Designing a minibinder for a Salinivirgaceae TPR-repeat lipoprotein

The target is a putative PEP-CTERM system TPR-repeat lipoprotein from Salinivirgaceae: MDKALRKEKIYNLIENYNLEEALHEIDEILKQNSQDIDALCFKGKILTKQQQYGDALNIYKHVLRIDPDHEKATTSINMINNILKIRRTFYFENTYTDDELYS

The starting design is a 94-residue minibinder: GKMTKDNFVELAEALLNFLRERFEPKFVEDMKEFFEDVLEIFEEEGLNIEEIDKNMNEHYKKFSEPYPEYRRAYRLIKAFIIDALEDMEEEEDD

Folding the sequences together gives this model.
């Protein structure tokens, strides 16, 4: 299958929330070329949707090791860090407030 | 880079999933409606922090009367969204 057509297939699978099938196609690409930036970015996007933020960060950082100026990887890392920031904020306030009130 | 529409959609989905873990469905549905309104602004005007802030304030006024116990959560989410958008804008300027 032509690489451009395979990329379009993966994009459409993700847009239609067929994430398991999309991952299968992505992993087949990465078996042949573990440095395929487009496939790595697709995987990072799926991992983010699955709330596997640590794994998603590692994937996007891998992209930046290949291409340090990659804009999508940079913006996606910033986005994930903001997601983690708000999750920590809600967790910290509950934990800290509970400890002070009942300590 | 500048925050893209795709990145905002991903951020909104992540926040909604997190909110579903902690808040009642009515609050989550209202926040989903808010994100849909922001997405329309994004599509019509691009990144317009002032219009997004105005929309969030109008949404906050409408929502606070039915669910006063969620006012702090609304303010935290609003501040977070505005801070995230400003950070992306500042990175563009650098």
């Amino acid at each position: 299958m032509d690489k451009a057509l395979r990329k379009e297939k993966i994009y459409n699978l993700i847009e239609n929330y067929n994430l398991e099938e999309a991952l299968h196609e992505i992993d087949e690409i990465l078996k042949q070329n573990s440095q395929d930036i487009d496939a790595l970015c697709f995987k990072g996007k799926i991992l983010t949707k699955q709330q596997q933020y640590g794994d998603a960060l590692n994937i996007y950082k891998h992209v930046l090791r290949i291409d340090p100026d990659h804009e999508k990887a940079t913006t996606s890392i910033n986005m994930i860090n903001n997601i983690l920031k708000i999750r920590r904020t809600f967790y910290f306030e509950n934990t800290y407030t509970d400890d002070e009130l009942y300590s | 880079g500048k925050m893209t529409k795709d990145n905002f959609v991903e951020l909104a989905e992540a926040l909604l999933n997190f909110l579903r873990e902690r808040f009642e469905p009515k609050f989550v549905e209202d926040m989903k409606e808010f994100f849909e309104d922001v997405l329309e602004i994004f599509e019509e005007e691009g990144l317009n922090i002032e219009e997004i802030d105005k929309n969030m304030n109008e949404h906050y006024k409408k929502f606070s009367e039915p669910y006063p116990e969620y006012r702090r959560a609304y303010r935290l989410i609003k501040a977070f969204i505005i801070d995230a958008l400003e950070d992306m804008e500042e990175e563009e300027d650098d």

The site is mostly helical. Target Met79, Ile83, Ile86 and Phe90 form a hydrophobic strip, with target Lys45, Lys49 and Lys72 toward one end and target Glu93 and Asn94 toward the other. The binder meets it with helices 1 and 4.

All structures and shifts in binding described here are computed, and none has been checked by experiment. Every change is in the binder, and each variant is built from and compared with the best design so far.

What does Glu91→Phe do in helix 4, where the glutamate has no lasting contact with the target?

Result: Predicted binding is stronger, and the change is kept. The new ring rests against target Glu71. It probably helps by adding contact surface while removing a negative charge near an acidic residue.

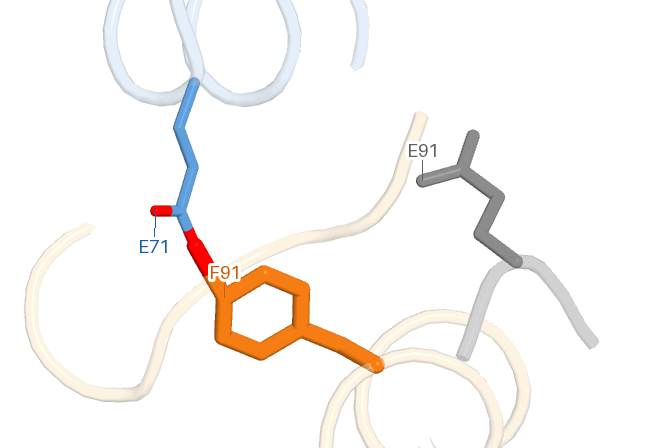
Glu91→Phe near target Glu71, with the old binder overlaid on the new pose, the old side chain gray, the new one orange and the target residue blue. Throughout, dashed lines are the polar contacts of just the one model drawn; the description keeps to bonds found in a majority of the models.

How do Glu10→Leu, Leu19→Ile and Asp83→Pro fare together? In helix 1, Glu10 forms a salt bridge with target Lys72 and touches target Met79. The other two make no steady contact.

Result: The calculation disfavors this variant. Leu10 lies against target Lys45, Lys49 and Met79 but cannot pair with a charge, while Ile19 and Pro83 gain no contacts. The lost salt bridge or a proline disrupting helix 4 could be responsible.

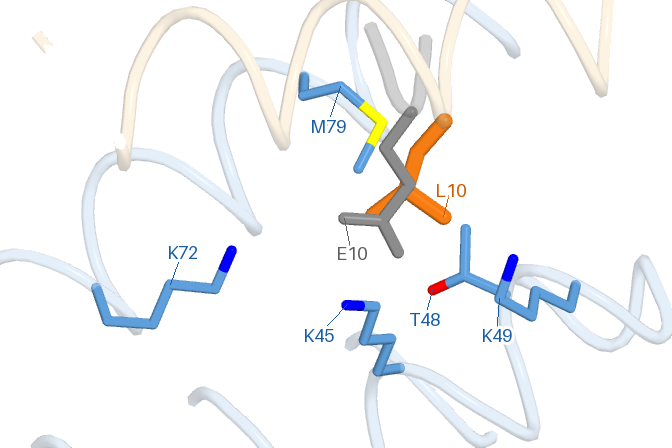
Glu10→Leu among target Lys45, Lys49, Lys72 and Met79.

What follows from Asn7→Gln, Leu11→Phe and Phe18→Ile, all in helix 1? Asn7 hydrogen-bonds to target Thr75, Leu11 touches target Met79 and Ile83, and Phe18 meets target Arg87 and Phe90.

Result: Predicted affinity increases, and all three carry forward. Gln7 hydrogen-bonds to both target Thr75 and Ser76, Phe11 adds target Ile86, and Ile18 retains only target Arg87. Binder Asn17 also meets target Gln51, while binder Glu13 loses its hydrogen bond to target Tyr17. Longer reach at positions 7 and 11 may outweigh the losses, though this variant cannot separate the changes.

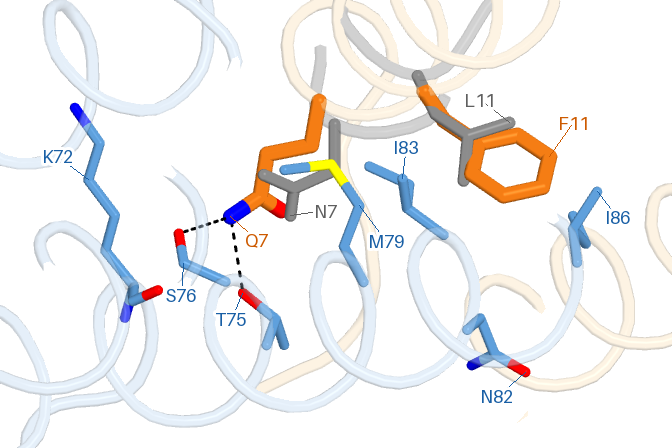
Asn7→Gln and Leu11→Phe with target Thr75, Ser76, Met79, Ile83 and Ile86.

What is the effect of Lys2→Glu, which reverses the charge of a loop residue that grazes target Thr75?

Result: Predicted binding is about the same, and the change is not kept. Glu2 has no stable partner. The pose shifts, bringing binder Ile18 onto target Ile86 and binder Phe91 onto target Thr74 but parting binder Asn17 from target Gln51, so gains and losses may cancel.

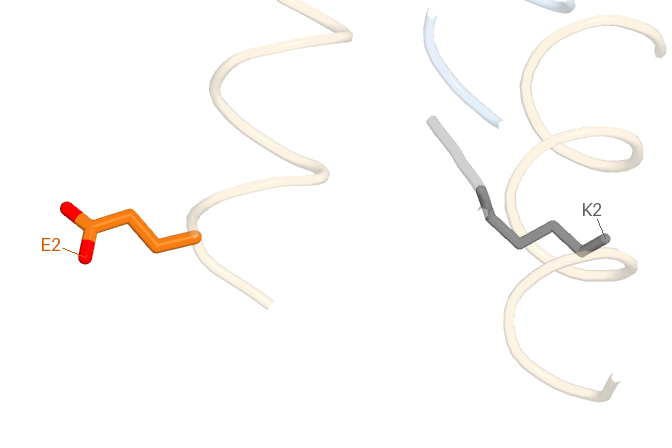
Lys2→Glu, with the old binder overlaid on the new pose and no target residue close enough to show.

What happens with Arg22→Met and Arg71→His? Arg22, at the end of helix 1, lies against target Phe90 and Tyr91 and hydrogen-bonds to the former's backbone. Arg71 in helix 4 brushes target Asp98 and Asp99.

Result: The predicted effect is negative. Met22 touches only target Phe90, without the hydrogen bond, and His71 has no lasting contact. The cost could come from reduced contact at position 22, less positive charge near the aspartates, or both.

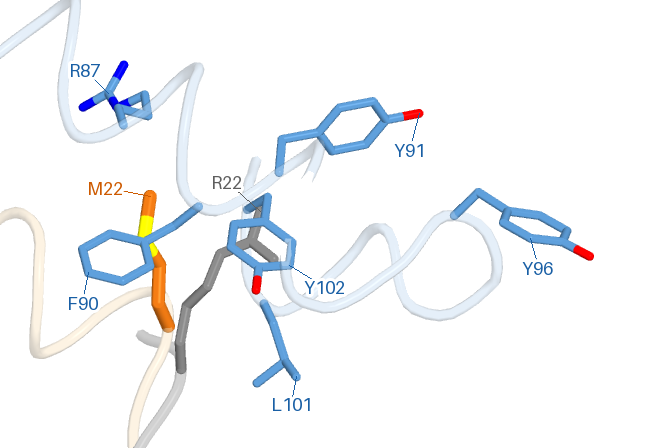
Arg22→Met beside target Arg87, Phe90 and Tyr91.

Does Asp94→Glu matter at the binder's C-terminus, where the aspartate has no regular target partner?

Result: It is predicted to be tolerated, with no clear gain, so Asp94 stays. The glutamate also remains unengaged, as might be expected for a conservative change outside the interface.

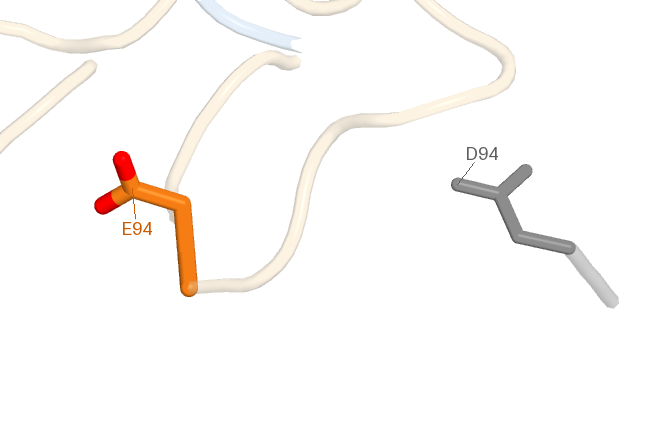
Asp94→Glu, with the old binder overlaid on the new pose and no target residue in drawing range.

What about Glu69→Gly, in the loop before helix 4? The glutamate makes faint contact with target Thr95 and Tyr96.

Result: The calculation favors it, and it joins the best design so far. Gly69 skims target Asp98 and Asp99. Binder Ile18 gains target Ile86 as binder Leu15 loses it, and binder Phe80 trades target Lys85 for Phe90. Removing a negative charge near the aspartates, or loosening the loop, may let the helices settle better.

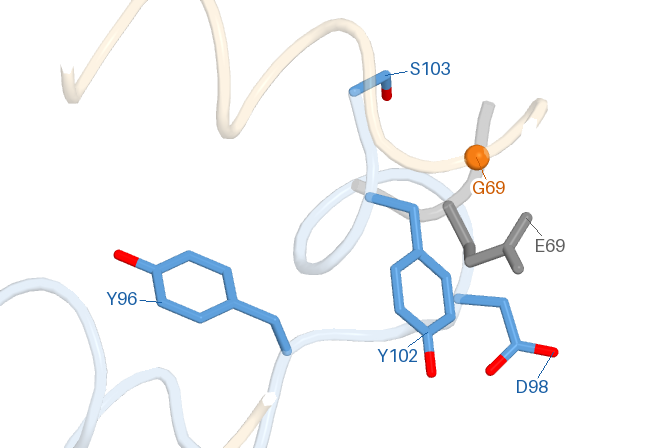
Glu69→Gly near target Tyr96, Asp98, Tyr102 and Ser103.

How does helix 1 respond to Glu10→Asp, Leu19→Ile and Arg22→Tyr? Glu10 now pairs with target Lys45 and touches target Met79, Leu19 contacts target Phe90, and Arg22 rests on target Tyr91.

Result: Predicted binding is weaker. Asp10 adds a salt bridge to target Lys49, and Tyr22 spans target Phe90, Tyr91 and Asn94, but binder Ile19 and Leu76 are no longer in steady contact with target Phe90. Poorer packing around that ring may outweigh the gains.

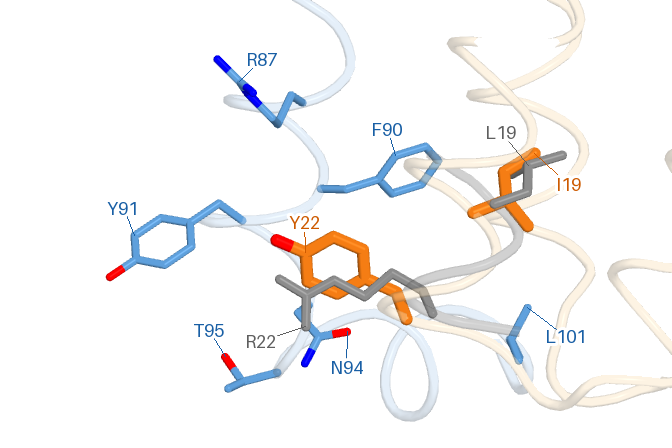
Arg22→Tyr and Leu19→Ile around target Phe90, Tyr91 and Asn94.

What if Asp6→Gln and Glu10→Met neutralize two acids in helix 1? Both form salt bridges with target Lys45. Asp6 also sits near the like-charged target Glu15, and Glu10 touches target Met79.

Result: Predicted affinity decreases. Both new residues still touch target Lys45, and Met10 also meets target Thr48 and Met79. Losing the salt bridges probably costs more than the packing and relief of repulsion return.

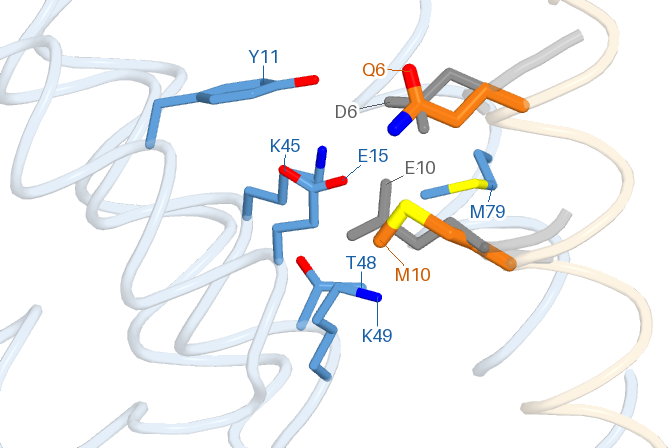
Glu10→Met and Asp6→Gln with target Glu15, Lys45, Thr48 and Met79.

What do Arg72→Met, Tyr74→Phe and Phe80→Ala do in helix 4? Arg72 leans on target Tyr96, Tyr74 has no steady partner, and Phe80 covers target Ile86, Thr89 and Phe90.

Result: The combination is predicted to be damaging. The pose shifts, Met72 only grazes target Glu100, Phe74 remains unengaged, and Ala80 holds only target Ile86. Binder Glu21 gains a hydrogen bond to target Tyr91. Removing a large ring from the hydrophobic strip is a plausible cause, though it is not isolated.

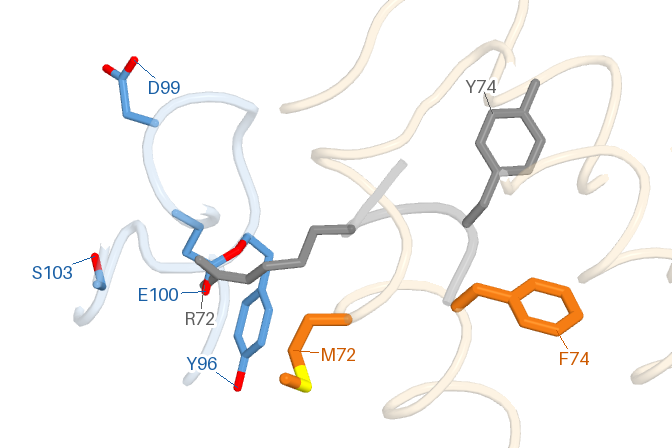
Arg72→Met and Tyr74→Phe near target Tyr96, Asp99 and Glu100.

How does Ala73→Asn fare, at a helix 4 position that currently has no stable target contact?

Result: It is disfavored by the calculation. Asn73 just reaches target Phe90, while binder Leu19 and Phe80 lose that ring and binder Ile18 loses target Ile86. A larger, polar side chain may disturb this hydrophobic cluster more than new contacts at target Asn82 can offset.

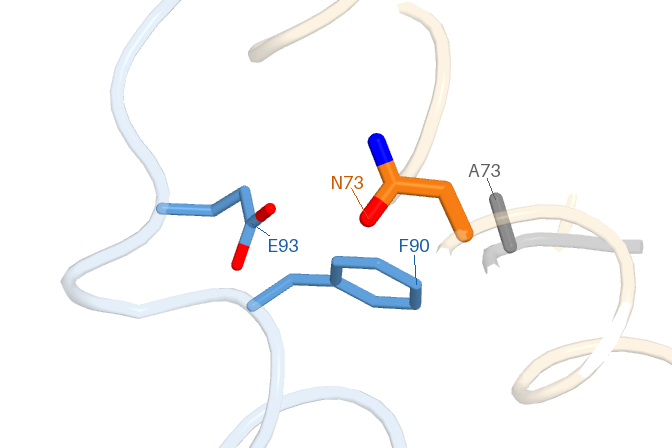
Ala73→Asn beside target Phe90 and Glu93, with the old binder overlaid on the new pose.

What does Lys2→Glu do now that the binder carries Gly69? The lysine still brushes target Thr75.

Result: Predicted binding is weaker this time. Glu2 keeps that faint contact, but binder Asn17 loses target Gln51, binder Phe80 moves from target Phe90 to Lys85, and binder Leu15 regains target Ile86. The local contacts do not explain the outcome.

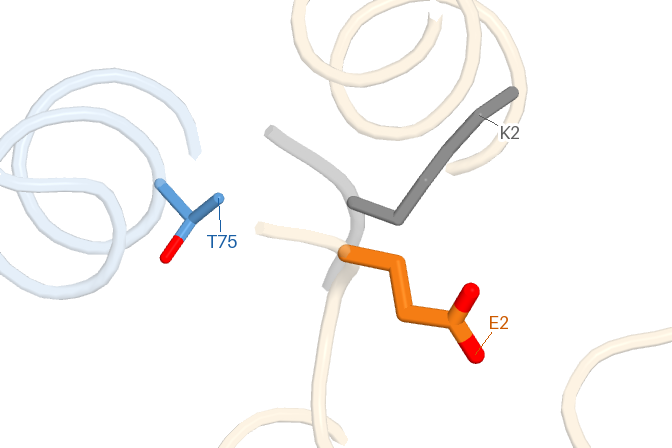
Lys2→Glu next to target Thr75.

What comes of Tyr70→Asn, in the loop before helix 4, where the tyrosine has no persistent target contact?

Result: The predicted effect is negative. Asn70 has no partner either, and among other small rearrangements binder Phe80 slips from target Phe90 to Lys85. The effect seems indirect, perhaps because the tyrosine helps position helix 4.

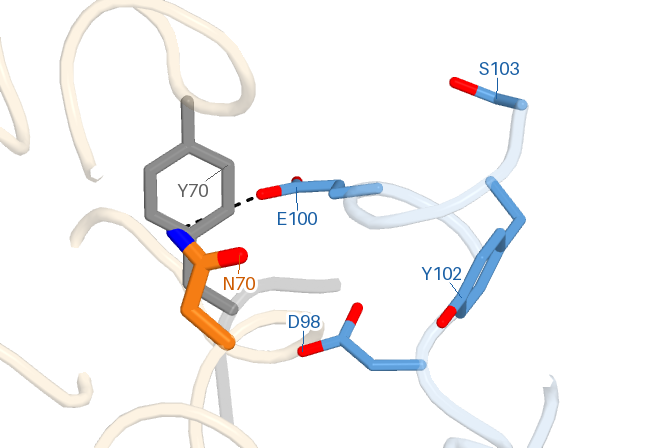
Tyr70→Asn with target Asp98, Glu100, Tyr102 and Ser103.

What happens when Arg22→Tyr is paired with Phe23→Tyr, where helix 1 runs into a loop? Arg22 touches target Tyr91, and Phe23 touches target Phe90.

Result: The pair is predicted to be advantageous, and both are kept. Tyr22 lies across target Phe90, Tyr91 and Asn94, while Tyr23 retains target Phe90 and hydrogen-bonds to target Asn94. Binder Leu76 gains target Thr89 and Glu93, and binder Glu13 recovers its bond to target Tyr17. Tyrosine probably suits this mixed surface by offering both a ring and a hydroxyl.

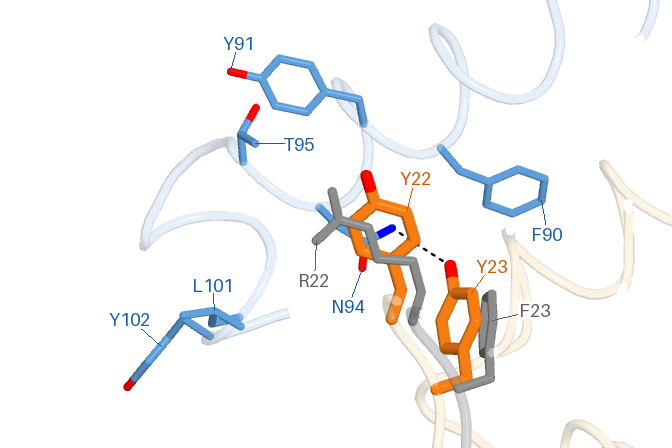
Arg22→Tyr and Phe23→Tyr against target Phe90, Tyr91 and Asn94.

What does Phe11→Leu, a return to the starting residue, do in helix 1? Phe11 spans target Met79, Ile83 and Ile86.

Result: Predicted affinity decreases. Leu11 reaches only target Ile83, binder Phe80 loses target Thr89 and Phe90, and the hydrogen bond to target Tyr17 disappears. This single change suggests that the larger ring fills the strip better and steadies other contacts.

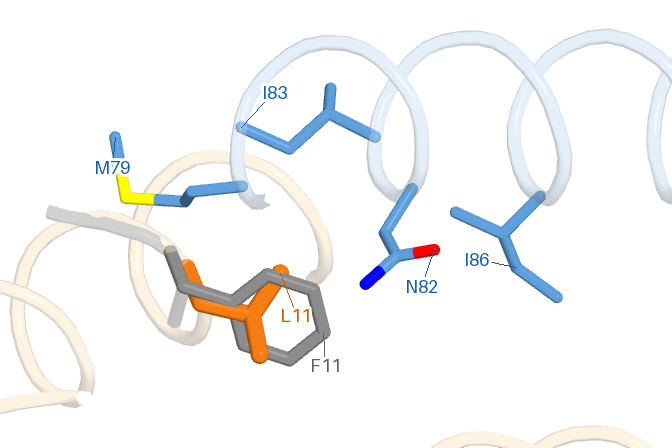
Phe11→Leu facing target Met79, Asn82, Ile83 and Ile86.

How do Gly1→His, Gln7→Asp and Ile18→Met act together? The N-terminal Gly1 skims target Glu71 and Thr75, Gln7 hydrogen-bonds to target Thr75 and Ser76, and Ile18 contacts target Ile86, Arg87 and Phe90.

Result: Predicted binding is far weaker. His1 grazes target Glu71, Asp7 swaps the hydrogen bonds for a salt bridge to target Lys72, and Met18 trades target Phe90 for Ile83. The pose shifts, and binder Asp6 loses its bridge to target Lys45. Helix 1 may be drawn out of its preferred position, though no one change can be blamed.

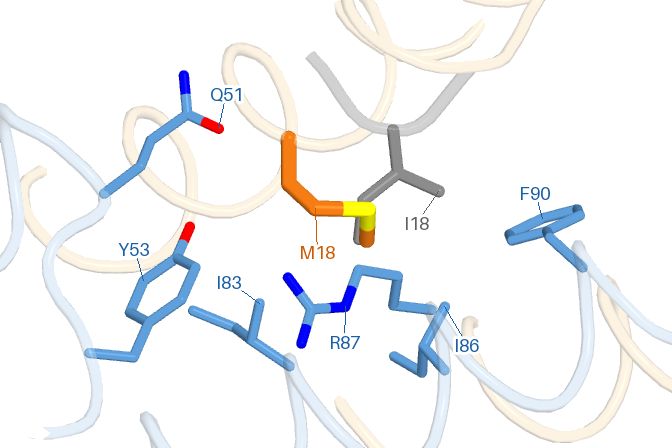
Ile18→Met among target Ile83, Ile86, Arg87 and Phe90.

What is the effect of Glu10→Ile with Tyr22→Gln? Glu10 pairs with target Lys45 and touches target Met79, while Tyr22 covers target Phe90, Tyr91 and Asn94.

Result: The calculation strongly disfavors this variant. Ile10 touches target Lys45, Thr48, Lys49 and Met79 but offers no charge. Gln22 keeps target Phe90 and hydrogen-bonds to target Asn94, yet loses target Tyr91. The new contacts apparently cannot replace a salt bridge and an aromatic ring together.

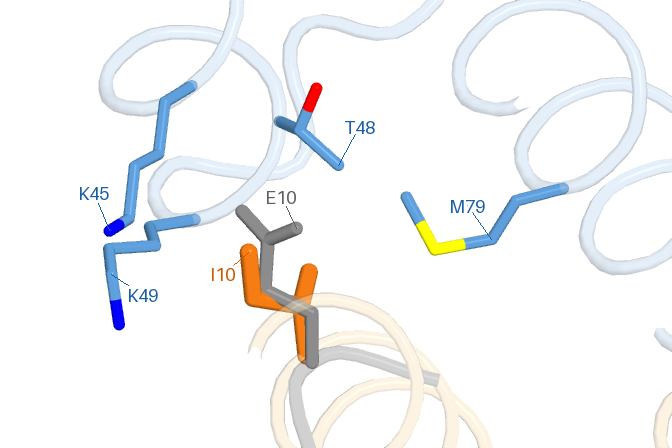
Glu10→Ile with target Lys45, Thr48, Lys49 and Met79.

What does Glu10→Asp do alone, shortening the acid that pairs with target Lys45 and touches target Met79?

Result: Predicted affinity is essentially unchanged, and Glu10 stays. Asp10 preserves both contacts and adds a bridge to target Lys49, suggesting that charge matters more here than length. This also casts suspicion on Leu19→Ile in the earlier variant containing Asp10 and Tyr22, although the surrounding design differs.

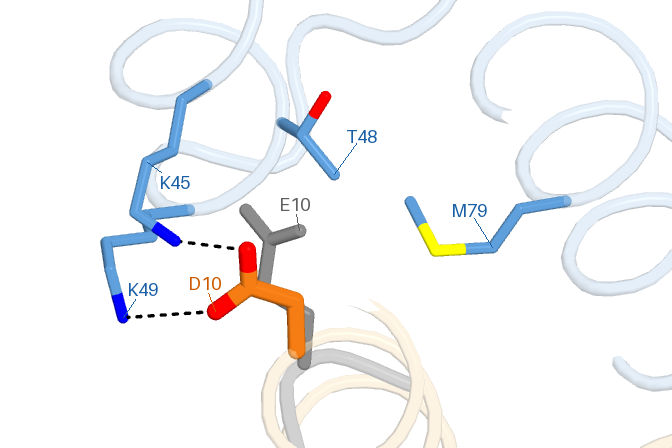
Glu10→Asp with target Lys45, Thr48, Lys49 and Met79.

The best design overall carries Asn7→Gln, Leu11→Phe, Phe18→Ile, Arg22→Tyr, Phe23→Tyr, Glu69→Gly and Glu91→Phe. Its interface is modelled with confidence, and its predicted binding is far stronger than at the start: GKMTKDQFVEFAEALLNILREYYEPKFVEDMKEFFEDVLEIFEEEGLNIEEIDKNMNEHYKKFSEPYPGYRRAYRLIKAFIIDALEDMEEFEDD

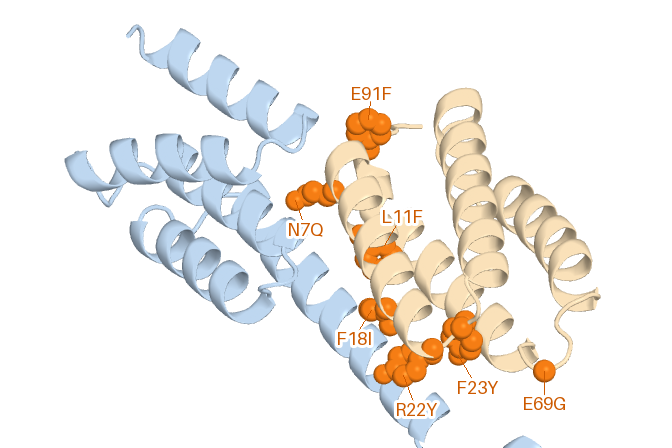
The whole final complex, with the target pale blue, the binder pale orange and side chains that differ from the start as orange spheres.

What does this target want from a binder? The predictions favor broad hydrophobic cover from target Met79 to Phe90, supplied by binder Phe11, Ile18, Leu19, Leu76 and Phe80, with the most direct evidence for the ring at position 11. At one end, they favor tyrosines at binder positions 22 and 23, around target Phe90, Tyr91 and Asn94. At the other, they favor acids at binder positions 6 and 10 facing target Lys45, and a hydrogen-bonding Gln7 facing target Thr75 and Ser76. The preferences at both ends rest mainly on grouped changes. At the margins, binder Gly69 and Phe91 are each favored, although neither holds a steady contact in the final model.

The predictions disfavor variants that neutralize binder position 10, shrink positions 11 or 80, or put asparagine at positions 70 or 73. Many disfavored variants lose packing against target Phe90, so that contact appears worth protecting even when a change offers new contacts elsewhere.